The starting design is a 63-residue minibinder that lays two helices against its target, an integrase DNA-binding domain-containing protein from Pseudomonas.

Target sequence: MPLSDMAIRHARPTDKTYTIGDFDGLSLMVPVNGKKRWLFRFYWAGQQVKMSFGCYPTVSLKQAREYHDEARKLLAQNINPCAHRKQ

Starting binder: NKKMRKRMRRMMKRILSAMYNRLLVMLGEGAGERTRAMFEMVTSMLDQLDEEQEAEEAEEAEQ

Predicted starting complex, target first:
Amino acid sequence: MPLSDMAIRHARPTDKTYTIGDFDGLSLMVPVNGKKRWLFRFYWAGQQVKMSFGCYPTVSLKQAREYHDEARKLLAQNINPCAHRKQ
Amino acid sequence: NKKMRKRMRRMMKRILSAMYNRLLVMLGEGAGERTRAMFEMVTSMLDQLDEEQEAEEAEEAEQ
Repeated sequence: MPLSDMAIRHARPTDKTYTIGDFDGLSLMVPVNGKKRWLFRFYWAGQQVKMSFGCYPTVSLKQAREYHDEARKLLAQNINPCAHRKQ
Repeated sequence: NKKMRKRMRRMMKRILSAMYNRLLVMLGEGAGERTRAMFEMVTSMLDQLDEEQEAEEAEEAEQ
């Protein structure tokens, strides 16, 4: 199920780190310390990569989805999104 | 034997990971429910392979 802004705002830390899936490999990680992070799962050279798009709320749901679309376009071109990301 | 099993898993992960990325791209281009079902299947297969690899590595570390 896709995320909503309401679900993200009300996601509370627990005694364990957990993730809430948006779709197509995009998810929100909620660690014990409560600093919510955007993760995108993809594979490169046979290895799983979980790329961070930054922290909520600095990076909004809308912006995380835009980064997600950009990263998928890079994958379509056989470009590693991590290597393309500016410092 | 152990060597053959590890080689087969490595080959399967390479194939499935390529499929995962391809399906991910297709879904971003508006592919439908059948593609999403295949994406979920490939994702599950990769999760299973990753679990098997982690279990083997933990077993070897205890030896």

Helix 1 runs along the target strand carrying Phe40 to Tyr43 and reaches a target helix at Arg72, Leu75 and Ala76. Helix 2 stretches from the target's loop residue Asp24 past Arg41 and Tyr43 to Gln48. All the structures here are predicted, and every statement about binding is inferred from them, with nothing measured. Each mutant is built on and compared with the baseline, meaning the best binder so far.

The first mutant combines V25Y and L27W in helix 1, where Val25 rests on target Leu75 and Ala76, and Leu27 on target Asp24. The prediction is a far worse binder. The model cannot place it reliably, so the new contacts are unknown, though either large ring may crowd a site that held a smaller aliphatic side chain.

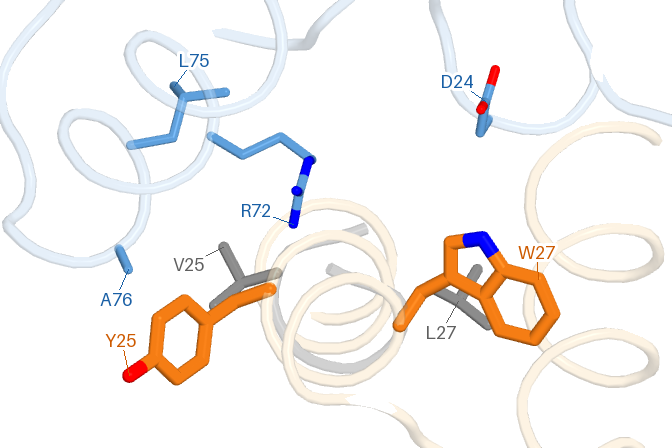
V25Y and L27W near target Asp24, Arg72, Leu75 and Ala76, with old side chains gray, new ones orange and target residues blue. Each close-up shows one of several predicted models, with close polar atoms joined by dashes; a bond that most other predictions lack is treated as absent in the text.

R14L in helix 1 and Q48P in helix 2 replace residues with no consistent target contact. Per the model, binding moves upward, and both join the baseline. Leu14 grazes the target loop at Ala45 and Gly46, while Pro48 stays off the interface. Binder Asp50 also gains a salt bridge to target Arg41, plus a hydrogen bond and packing with target Tyr43. The binder may be seating better, through either mutation.

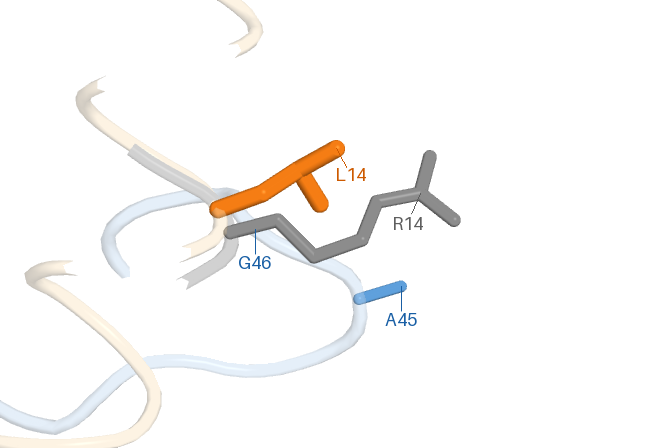
R14L beside target Ala45 and Gly46.

V25F changes the valine on target Leu75 and Ala76, while D50L replaces the aspartate bonded to target Arg41, Tyr43 and Gln48. With both in the sequence, predicted affinity is much lower. No dependable binding mode emerges. Leucine cannot make the aspartate's polar bonds, and phenylalanine may be too bulky.

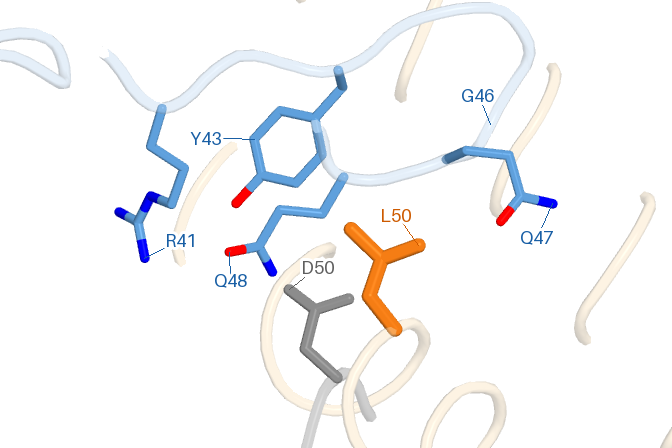
D50L among target Arg41, Tyr43 and Gln48.

Next come S17M, at a helix 1 serine lying against target Tyr43, and T43Y, at a helix 2 threonine that just brushes target Arg41. The result is a far worse predicted binder. Met17 reaches target Tyr43 and Gly46, and the new tyrosine packs and hydrogen-bonds with Arg41. However, binder Asp50 stops packing against target Gln48, and binder Gln53 loses its hydrogen bond to target Gln47. Perhaps the added bulk levers that end of helix 2 away.

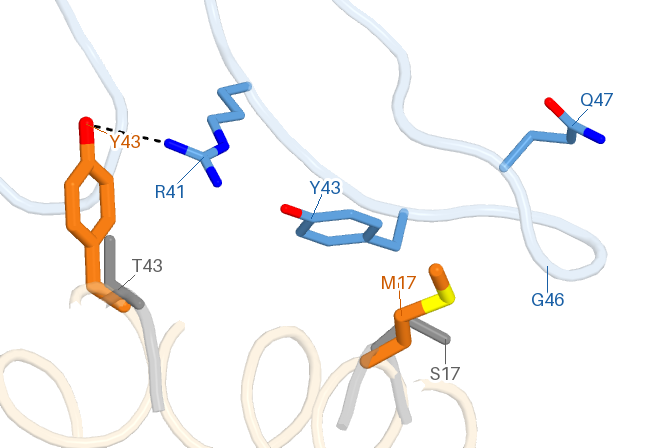
S17M and T43Y with target Arg41, Tyr43, Gly46 and Gln47.

Y20W and F39H swap two aromatics. Binder Tyr20 lies across target Arg41, Phe42 and Tyr43 and hydrogen-bonds to the Arg41 backbone, while binder Phe39 covers target Asp24. Modelled binding drops sharply. Trp20 keeps the packing and adds target Gly25 but lacks the hydrogen bond, and His39 makes no lasting contact. Either loss could be responsible.

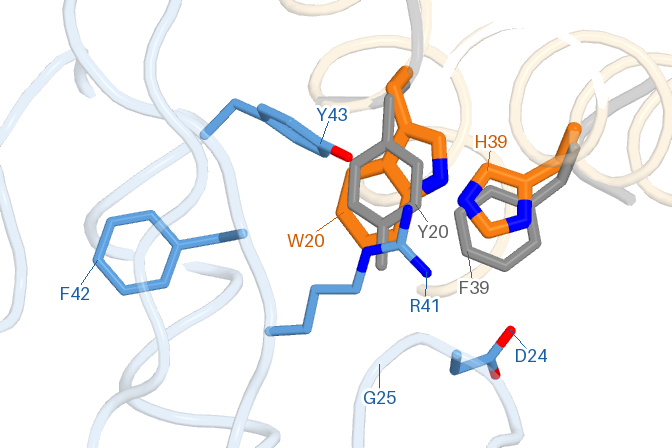
Y20W and F39H with target Asp24, Gly25, Arg41, Phe42 and Tyr43.

L24T alters the leucine nestled among target Asp24, Phe40 and Arg72, and E40N alters a helix 2 residue outside the interface. Once they are in, affinity is expected to be far lower. Thr24 still meets Phe40 and Arg72 but no longer Asp24, and Asn40 remains uninvolved. A shorter, more polar side chain probably fills this hollow poorly.

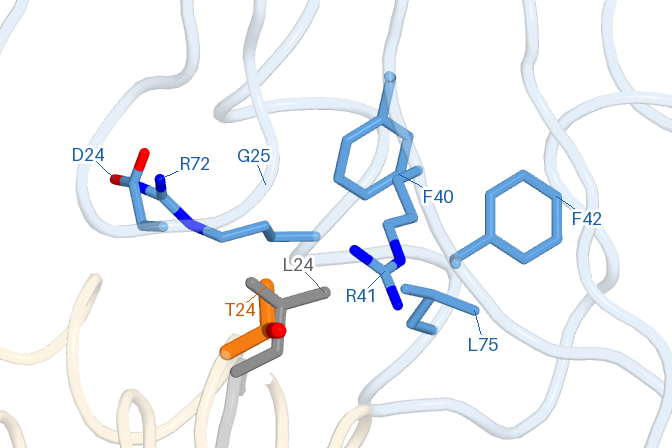
L24T amid target Asp24, Phe40, Arg72 and their neighbours.

K6R and E62A sit near opposite ends of the binder, where neither original residue engages the target. The pair gives a better predicted binder and is carried forward. Arg6 and Ala62 make no stable target contact either, so the contacts do not explain the gain.

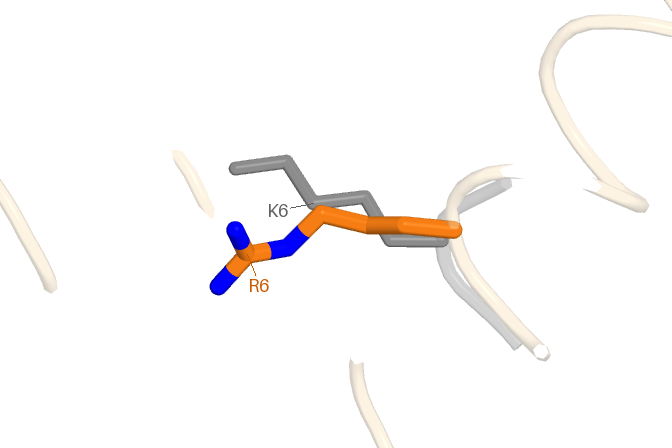
K6R, with no target residue near enough to be drawn.

Y20L and N21L replace the side chains that hydrogen-bond to the target backbone at Arg41 and Tyr43, respectively. In the model, binding falls steeply. Leu20 touches only target Tyr43, and Leu21 meets target Leu75. Binder Leu14 picks up target Gly46, but binder Leu24, Val25 and Asp50 let go of target Phe40, Leu75 and Arg41, respectively. Leucine side chains cannot hydrogen-bond, and the missing bonds likely helped keep helix 1 aligned with the strand.

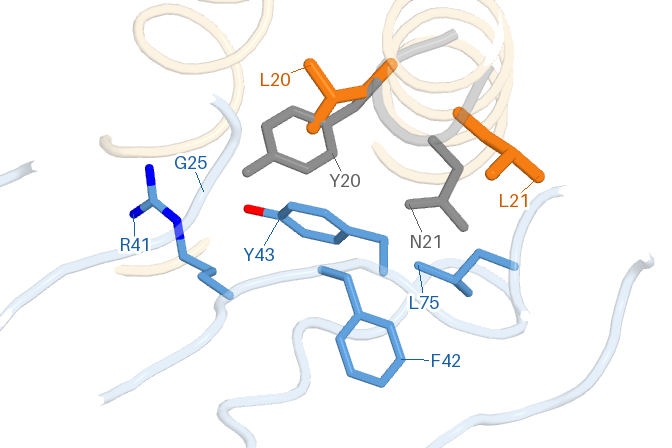
Y20L and N21L with target Arg41, Phe42, Tyr43 and Leu75.

L27M and L46I exchange the leucines that lean on target Asp24 and Tyr43, respectively. With these in place, computed affinity is lower. Both replacements keep the same partners, so the contacts offer no clear cause.

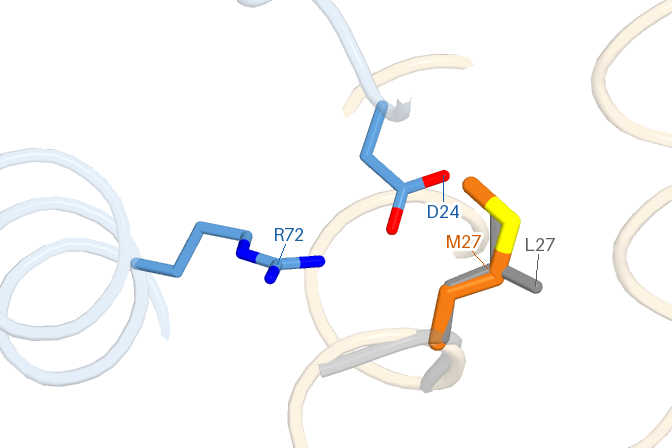
L27M beside target Asp24 and Arg72.

F39Y adds a hydroxyl to the ring over target Asp24, and D50H replaces the aspartate linked to target Arg41, Tyr43 and Gln48. The model calls this a much worse binder. Tyr39 keeps Asp24 and adds a hydrogen bond to the backbone of target Gly25. His50 rests against target Tyr43, Gln47 and Gln48 without the aspartate's polar bonds, and binder Tyr20 stops packing against target Arg41. Those losses plausibly outweigh the new bond.

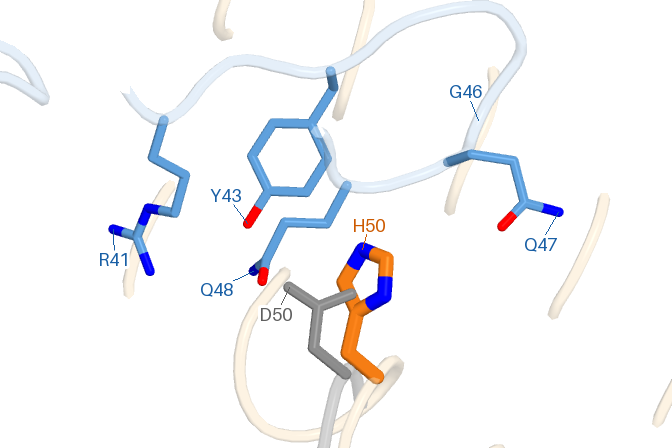
D50H among target Arg41, Tyr43, Gln47 and Gln48.

D47N and D50E change both helix 2 aspartates that form salt bridges with target Arg41. Predicted binding moves neither up nor down to speak of, and the baseline stays. Asn47 hydrogen-bonds to Arg41, while Glu50 keeps the hydrogen bond to target Tyr43 and the packing against Tyr43 and Gln48. Both salt bridges go, as does the bond from binder Gln53 to target Gln47, suggesting that this patch accepts more than one polar arrangement.

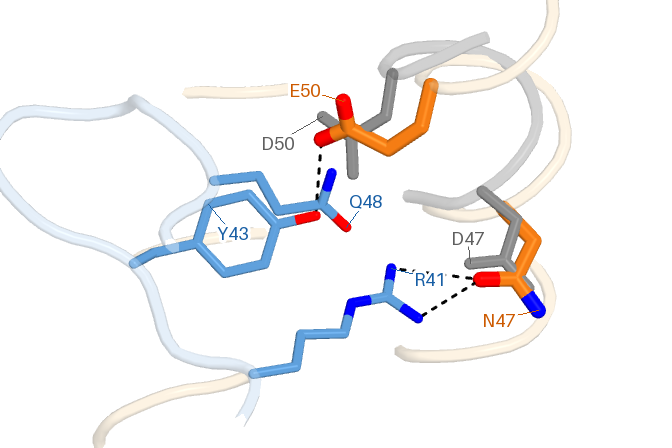
D47N and D50E with target Arg41, Tyr43 and Gln48.

S17G removes the side chain lying against target Tyr43, and A58E changes a helix 2 residue clear of the target. With both present, expected affinity is higher, making this the new baseline. Gly17 only skims Tyr43 and Glu58 finds no partner, but binder Lys13 now settles on target Gly46, and binder Leu14 on Ala45 and Gly46. Glycine usually costs helix stability, yet here it may let helix 1 approach the loop more closely.

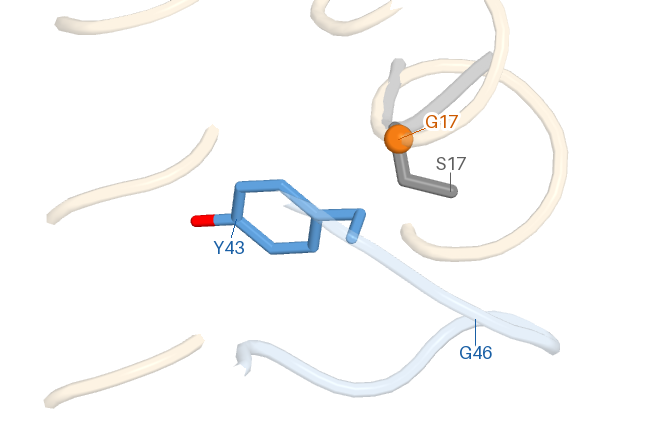
S17G beside target Tyr43 and Gly46.

G17I and V25R replace that glycine by target Tyr43 and the valine on target Leu75 and Ala76. The outcome is a far worse modelled binder. Ile17 contacts target Tyr43 and Gly46, but binder Lys13 and Leu14 leave the loop, and Arg25 retains only Ala76. Isoleucine may act as a spacer, while arginine seems a poor match for a nonpolar patch.

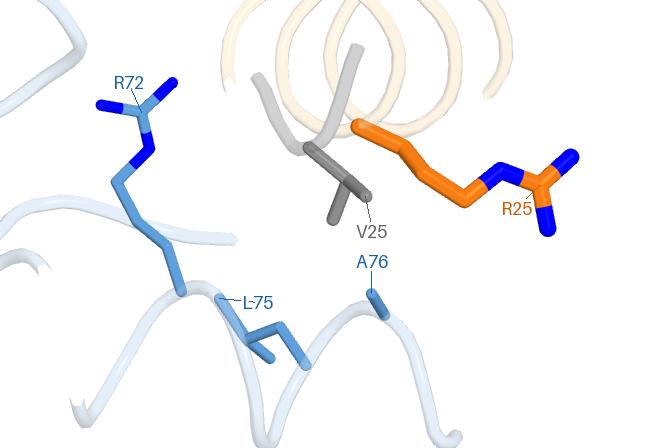
V25R near target Arg72, Leu75 and Ala76.

G17Q again changes the glycine skimming target Tyr43, and R36H replaces the helix 2 arginine salt-bridged to target Asp24. Per the model, binding moves far downward. The placement is too uncertain to read contacts from. Histidine, shorter and mostly neutral, would struggle to keep the bridge, and glutamine may crowd Tyr43.

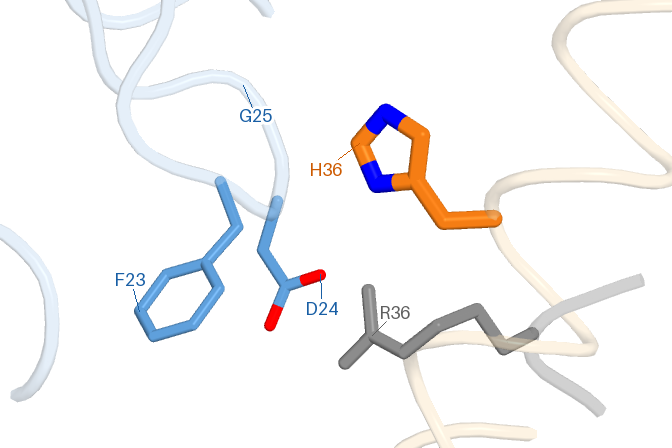
R36H overlaid on the baseline's pose, with target Phe23, Asp24 and Gly25.

G17Y and R36Y put tyrosines at the same sites, facing target Tyr43 and Asp24. Once they are in, predicted affinity is much lower. Again the model settles on no trustworthy complex. Bulk at binder position 17 and lost charge at 36 are both plausible causes.

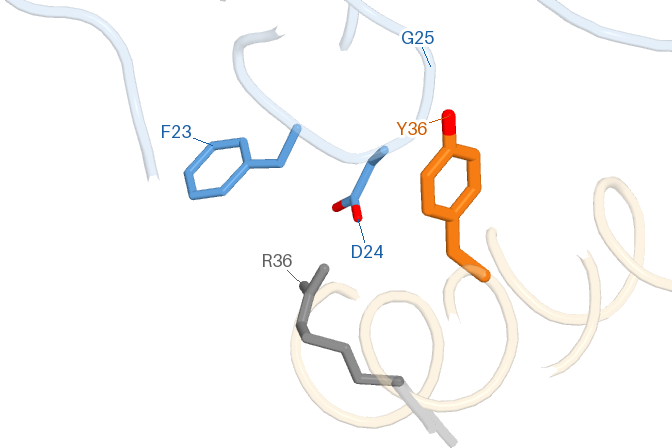
R36Y overlaid on the baseline's pose, with target Phe23, Asp24 and Gly25.

G17S puts serine back in place of the glycine by target Tyr43, and Q53E changes the glutamine hydrogen-bonded to target Gln47. The prediction is a worse binder. Ser17 presses on Tyr43, binder Lys13 and Leu14 lose their loop contacts, and Glu53 hardly reaches Gln47. This fits the spacer idea, although the lost hydrogen bond may also matter.

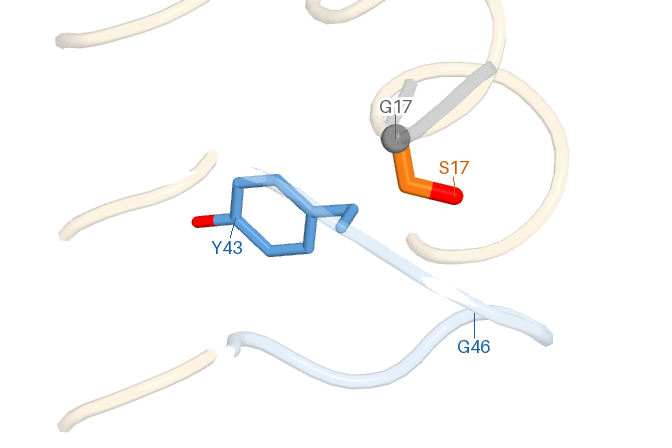
G17S beside target Tyr43 and Gly46.

The best design overall carries K6R, R14L, S17G, Q48P, A58E and E62A. It is predicted to bind far better than the start, with a confidently modelled interface.

Final binder: NKKMRRRMRRMMKLILGAMYNRLLVMLGEGAGERTRAMFEMVTSMLDPLDEEQEAEEEEEAAQ

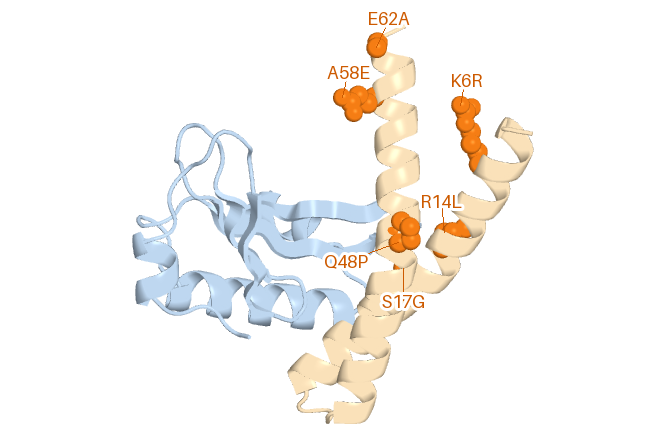
The whole final complex, with the target pale blue, the binder pale orange and side chains that differ from the start as orange spheres.

On helix 1, the predictions favor Tyr20 and Asn21 for hydrogen-bonding to the target strand's backbone, and aliphatic Leu24, Val25 and Leu27 against target Asp24, Phe40, Arg72, Leu75 and Ala76. They also favor glycine at binder position 17, with Lys13 and Leu14 resting on the target loop at Ala45 and Gly46.

On helix 2, they favor Arg36 and Phe39 at target Asp24, Leu46 on target Tyr43, and acidic or amide side chains at 47, 50 and 53 facing target Arg41, Tyr43, Gln47 and Gln48. Since the mutations came in pairs, each single-position preference is an inference. With that caveat, the predictions argue against bulk at binder positions 17 and 25, a short polar residue at 24, and giving up the hydrogen bonds at 20 and 21, the positive charge at 36 or the carboxylate at 50.